Q: A tryptophan flanked by alanine and methionine neighbours lies in the helical site considered here, on the DNA base-flipping protein YbcN from Gammaproteobacteria.

The target's sequence is: FRMVLKPWREKRSLSQNALSHMWYSEISEYLISRGKTFATPAWVKDALKHTYLGYETKDLVDVVTGDITTIQSLRHTSDLDTGEMYVFLCKVEAWAMNIGCHLTIPQSSEFQQLRDKQEA

The starting 66-residue minibinder is: ENYYFSKRVAKLKRELADLAQNPKDMMFVIKTFLILQDEGDSDKEKRSILREKIRYLEELNRARAQ

Computed backbone of the complex, before any changes:
Amino acid sequence: FRMVLKPWREKRSLSQNALSHMWYSEISEYLISRGKTFATPAWVKDALKHTYLGYETKDLVDVVTGDITTIQSLRHTSDLDTGEMYVFLCKVEAWAMNIGCHLTIPQSSEFQQLRDKQEA
Amino acid sequence: ENYYFSKRVAKLKRELADLAQNPKDMMFVIKTFLILQDEGDSDKEKRSILREKIRYLEELNRARAQ
Repeated sequence: FRMVLKPWREKRSLSQNALSHMWYSEISEYLISRGKTFATPAWVKDALKHTYLGYETKDLVDVVTGDITTIQSLRHTSDLDTGEMYVFLCKVEAWAMNIGCHLTIPQSSEFQQLRDKQEA
Repeated sequence: ENYYFSKRVAKLKRELADLAQNPKDMMFVIKTFLILQDEGDSDKEKRSILREKIRYLEELNRARAQ
């Protein structure tokens, strides 16, 4: 039997997007344990995106009257570059700490690698 | 810039979050923490804001219990 040692989890480093979903689950479990049974991972995701990404404004034009109706649409994390996503994750981490939730940051994650560069 | 973590502020933040009973309450908590990120606010100002918000949720919860 030959097993390839995977000290090279670097090849499979946890992306910022993947880390965010792990964090939504961790926050959800924490909140539910404190009686917040509404706080599913999906709810946590939407609540934090609503707060820290915010909304973008879209104009809809009524083709009959020409009237413009402005609506707000939640920004997508897929529209963030690497630095914007890093800032978003920092805000999520800070919020979790404020409520007593200690998030897991894998050492090999892209988030941790970016943090190390910022602090070097 | 200053990352002095006040035990009193941290305790009040957790107390406020614990008072939330539904999604709307928790959004109120999240928005309150966003307001507290103003770097100009002193520890005393942050505690004052937090106590006001705690009182609000306590009164709301009392009304819900009736």

That tryptophan is target W95. How are mutants of the binder judged?

A: Every structure and every change in binding is a computed prediction, with no laboratory measurement behind it. Each mutant is compared with the working design, initially the starting sequence, and replaces it only by coming out ahead.

Q: Binder M27 rests on target W43, A47 and H50, and binder I30 on target T51 and W95. What about M to E at position 27 with I to Y at position 30?

A: The mutant comes out far behind in the prediction, with no reliable placement on the target. A charge and a bulky ring may fit this largely nonpolar surface poorly, though their effects are not separated.

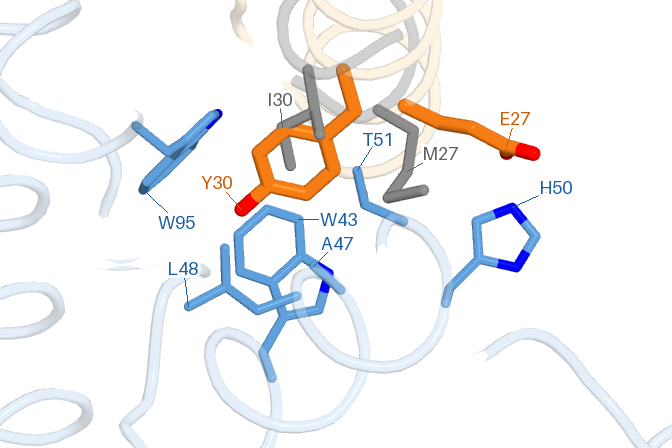
M to E at position 27 and I to Y at position 30 near target W43, H50 and W95, with old side chains gray, new ones orange and target residues blue. In every panel, a dashed line is a polar contact in that particular model; a bond that most other predictions lack is treated as absent in the text.

Q: Binder A17 touches target I99, while binder Q21 grazes target F38. What about A to P at position 17 with Q to R at position 21?

A: The predicted effect is strongly negative, and the binding geometry is uncertain. Proline lacks a backbone amide hydrogen and may disrupt the first helix, but arginine could also contribute.

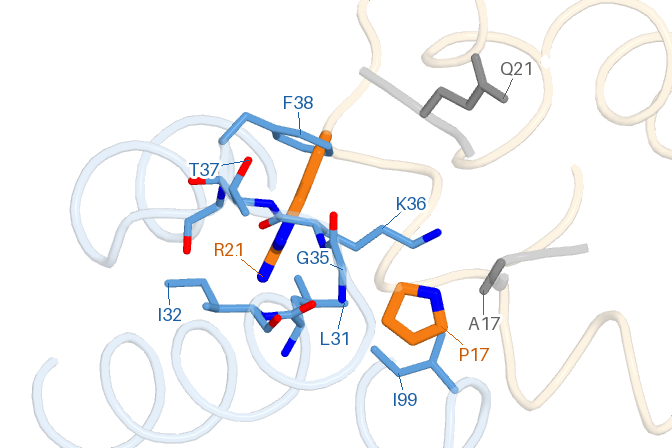
A to P at position 17 and Q to R at position 21, overlaid on the working design's pose near target K36, F38 and I99.

Q: Binder L34 meets target T51 and Y52, sharing T51 with binder I30. How does I to M at position 30 fare with L to A at position 34?

A: The pair is predicted to be harmless. Methionine adds target W43, A47 and L48, while alanine keeps only Y52, so gains and losses may cancel.

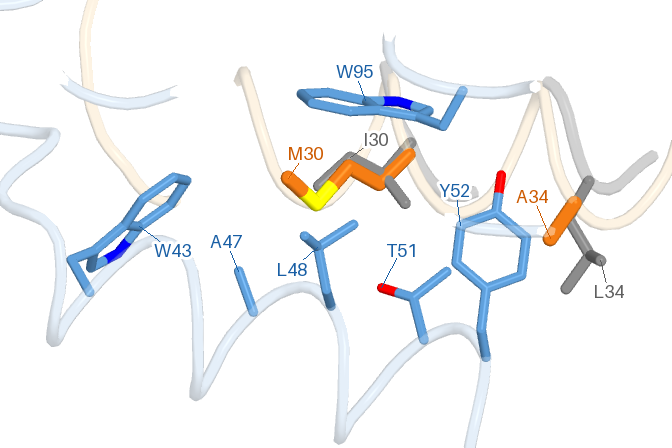
I to M at position 30 and L to A at position 34, near target W43, T51 and Y52.

Q: Binder R14 skims target N98, I99 and G100. Binder D18 forms a salt bridge with target R34 and a backbone hydrogen bond with target K36. What about R to Q at position 14 with D to E at position 18?

A: This is computed to be very unfavorable. No dependable complex emerges, so contacts cannot explain it.

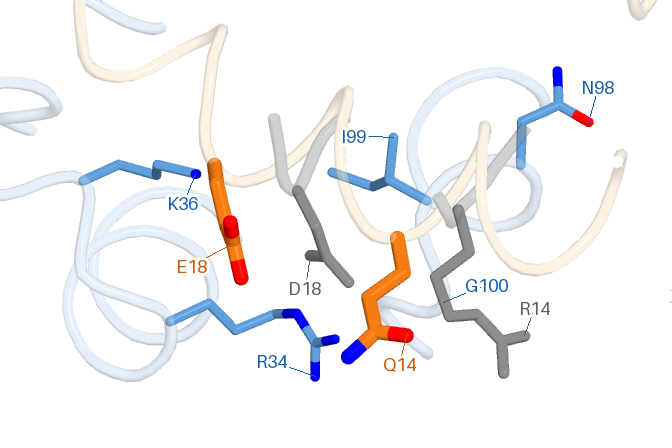
R to Q at position 14 and D to E at position 18, overlaid on the working design's pose near target R34, K36 and N98.

Q: Binder K13 lies against target N98 and hydrogen-bonds to it. What does K to A at position 13 do?

A: It comes out far ahead in the prediction and becomes the working design. Alanine hardly reaches the target, but binder Y3 gains contact with target C90 and K91 and a backbone hydrogen bond to N98. Removing the long lysine may let the binder's N-terminal loop settle there.

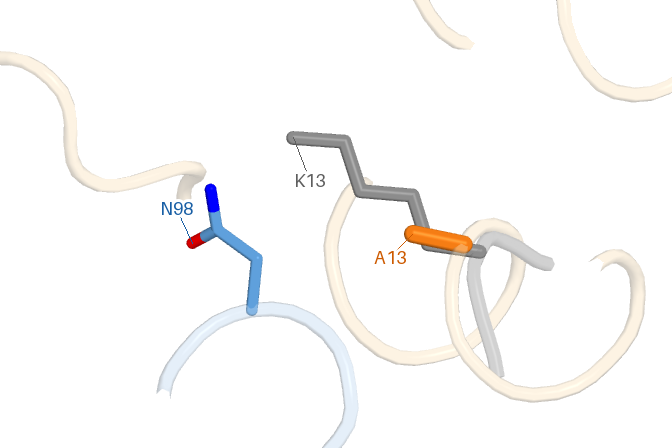
K to A at position 13, beside target N98.

Q: Binder D18 pairs with target R34, and binder M27 covers target W43, A47 and H50. What about D to L at position 18 with M to E at position 27?

A: Together they are predicted to be very harmful. Leucine touches R34 without a salt bridge, and glutamate only brushes W43. Either loss could be responsible.

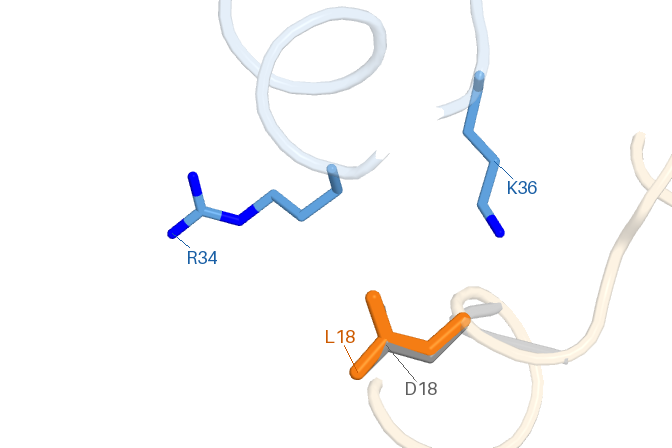
D to L at position 18, beside target R34 and K36.

Q: Binder P23 sits against target F38 and W43. What about P to M at position 23?

A: The predicted effect is neutral. Methionine meets the same rings, apparently offering equivalent nonpolar contact.

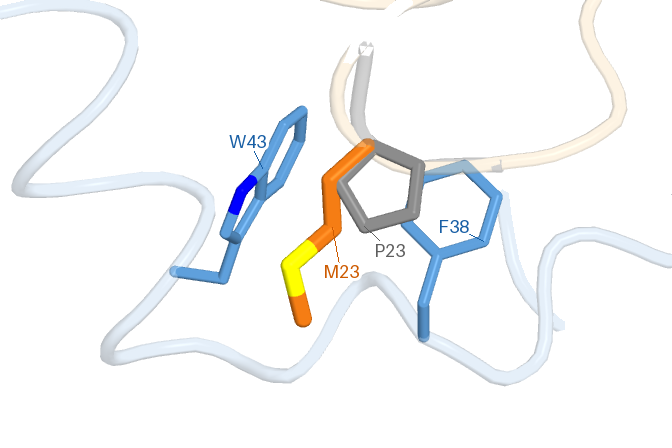
P to M at position 23, beside target F38 and W43.

Q: Between the binder's helices, the backbone of A20 hydrogen-bonds to target K36. How does A to Q at position 20 fare?

A: It falls far behind in the prediction. The hydrogen bond survives, leaving the result unexplained by contacts.

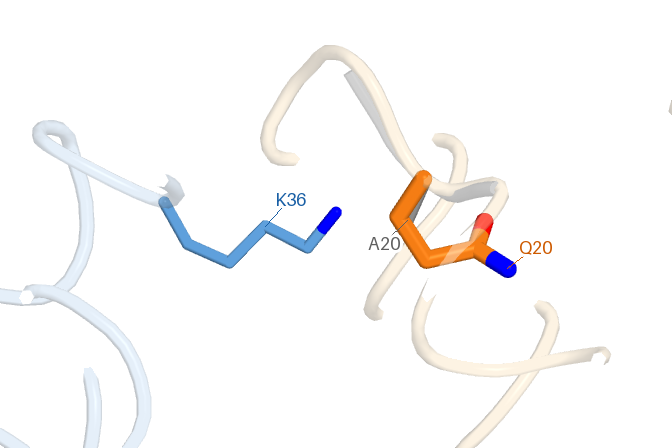
A to Q at position 20, beside target K36.

Q: What about D to E at position 18 alone, at the salt bridge to target R34?

A: It is predicted to be harmless. Both the bridge and the bond to target K36 persist, suggesting that either acid serves. That casts suspicion on the earlier glutamine at binder position 14, although the working design has since changed.

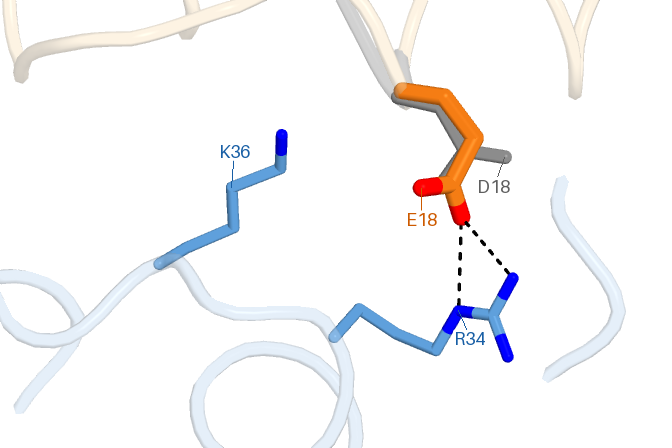
D to E at position 18, beside target R34 and K36.

Q: Binder L19 and N22 only graze target K36 and F38, respectively. What about L to F at position 19 with N to T at position 22?

A: The prediction is essentially unchanged. Both replacements remain peripheral, which probably explains why.

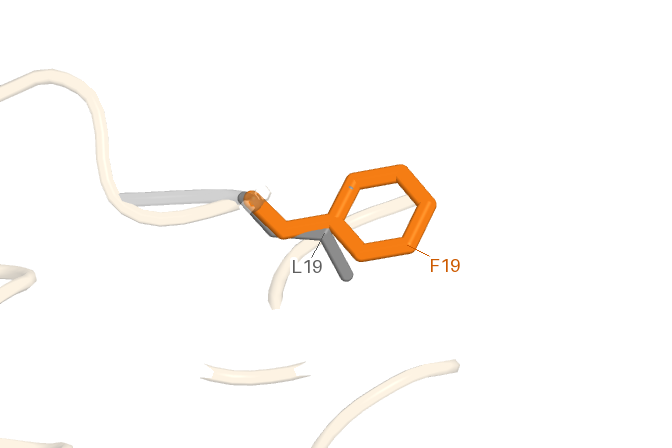
L to F at position 19, with no target residue close enough to show.

Q: Binder A17 touches target I99 and makes a backbone hydrogen bond to target K36, while binder F33 covers target W95 and I99. What about A to G at position 17 with F to R at position 33?

A: The pair is computed to be highly unfavorable. Both positions lose I99 and the K36 bond disappears, though arginine retains W95. Glycine may loosen the helix, and a charge may suit this nonpolar patch poorly.

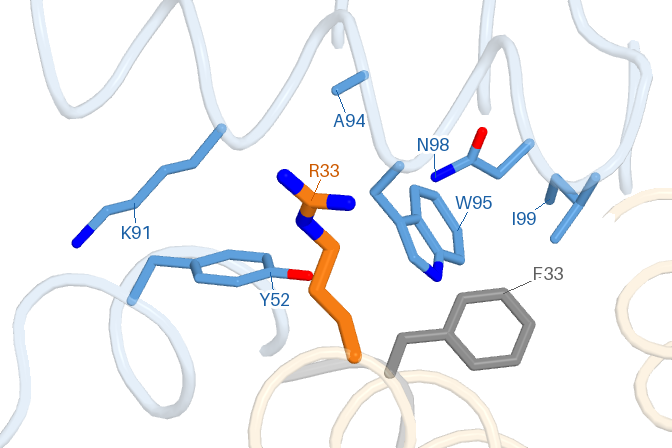
F to R at position 33, near target W95 and I99.

Q: Binder P23 meets target F38 and W43, and binder F33 meets target W95 and I99. What about P to M at position 23 with F to Y at position 33?

A: The predicted effect is strongly negative. Both keep their partners, but binder A17 loses target I99. Since the methionine alone is harmless, tyrosine is the likelier cause, perhaps because its hydroxyl is hard to accommodate.

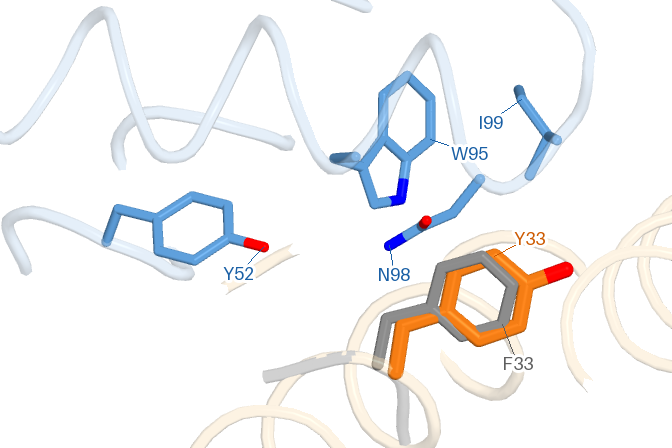
F to Y at position 33, near target Y52, W95 and I99.

Q: Binder A10 scarcely reaches target N98, and binder P23 still rests on target F38 and W43. What about A to Q at position 10 with P to Q at position 23?

A: This mutant is predicted to be helpful and becomes the working design. Binder Q10 hydrogen-bonds to N98, while binder Q23 keeps both rings and bonds to the F38 backbone. Either new amide could supply the benefit.

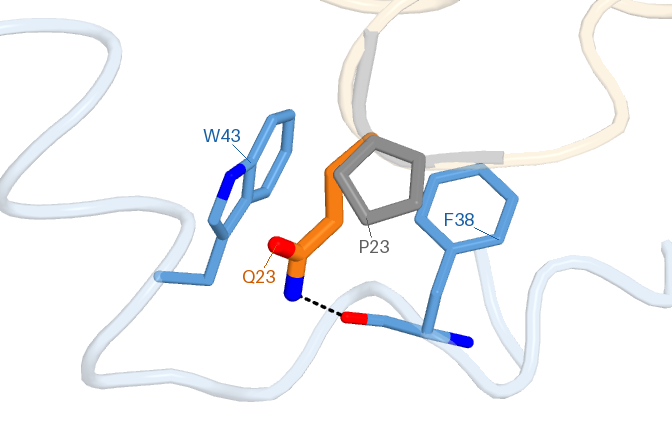
P to Q at position 23, beside target F38 and W43.

Q: Binder Y4 hydrogen-bonds to target E93 and lies along target A94 and M97. What about Y to T at position 4 with Q to Y at position 23, which has that bond to target F38?

A: The mutant comes out behind in the prediction. Threonine only skims target A94 and N98, and tyrosine keeps the ring contacts without the backbone bond. Both losses plausibly matter.

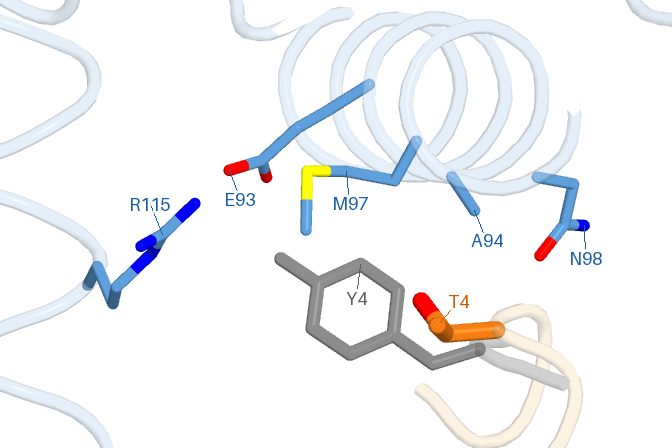
Y to T at position 4, near target E93, A94 and M97.

Q: Binder F33 now touches target W95, N98 and I99, and binder L34 touches target T51 and Y52. What about F to I at position 33 with L to A at position 34?

A: The pair is computed to be favorable and joins the working design. Isoleucine keeps only W95 and alanine only Y52, but binder M26, M27 and I30 gain target K36, H50 and W43, respectively, as M27 leaves W43. Smaller side chains may together let the second helix seat better.

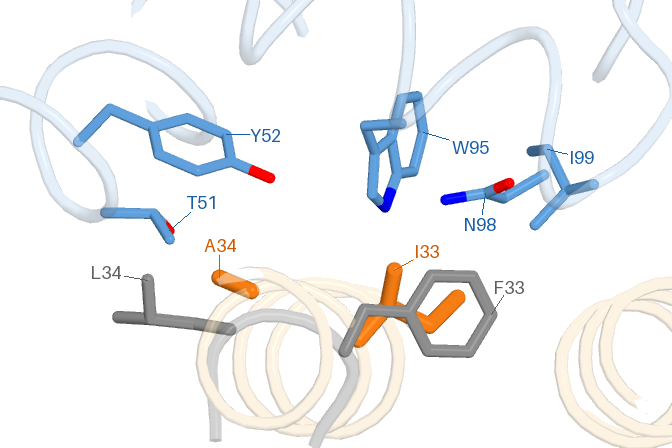
F to I at position 33 and L to A at position 34, near target T51, Y52 and W95.

Q: Binder A20 bonds to target K36, and binder A34 touches target Y52. What about A to V at position 20 with A to K at position 34?

A: The mutant comes out level in the prediction. Valine adds packing against target K36 and F38, and lysine reaches target T51. Binder Q23 loses its hydrogen bond and binder R14 approaches the like-charged target R34, possibly offsetting those gains.

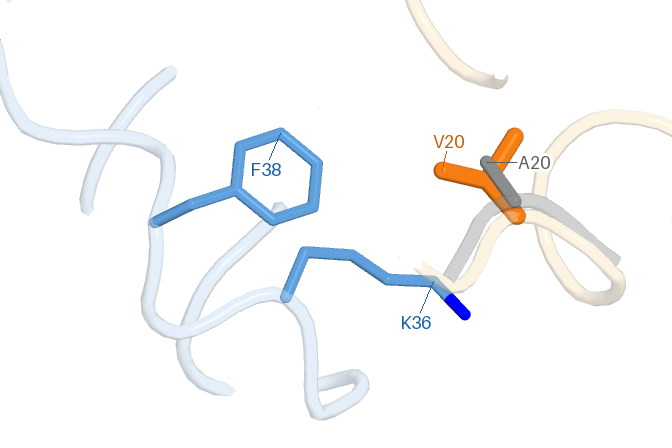
A to V at position 20, beside target K36 and F38.

Q: Which design is best overall?

A: The binder carrying Q10, A13, Q23, I33 and A34 comes out far ahead of the start in the prediction, with a confidently modelled interface.

Its sequence is: ENYYFSKRVQKLARELADLAQNQKDMMFVIKTIAILQDEGDSDKEKRSILREKIRYLEELNRARAQ

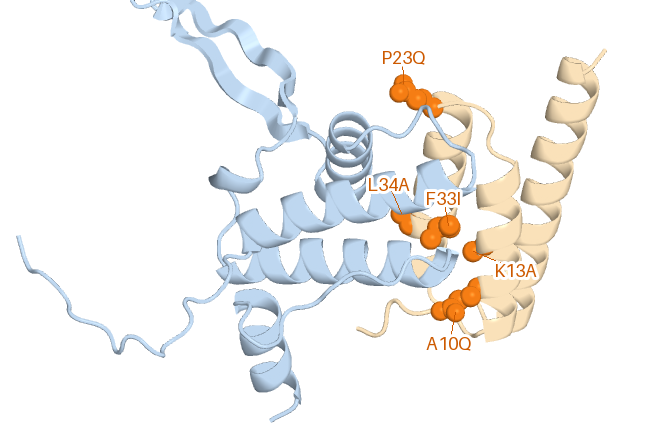
The final complex, with the target pale blue, the binder pale orange and side chains that differ from the start as orange spheres.

Q: What does this target want from a binder?

A: The predictions favor a nonpolar helix face, with binder M26, M27, I30, I33 and A34 covering target F38, W43, H50, T51, Y52 and W95. Compact side chains at binder positions 33 and 34 are favored as a pair.

Polar contacts surround that face. An acid at binder position 18 pairs with target R34, and binder D38 with target K91, while binder Q10, Q23, K31 and Q37 hydrogen-bond to target N98, F38, H50 and Y52, respectively. A small residue at binder position 13 appears to leave room for the loop carrying Y3, Y4 and F5.

The predictions argue against lysine at binder position 13, glutamine at 20 and probably tyrosine at 33. With less certainty, because these mutations come in pairs, they also disfavor glutamate at 27, arginine at 33, proline or glycine at 17, and giving up binder Y4, R14 or the charge at 18.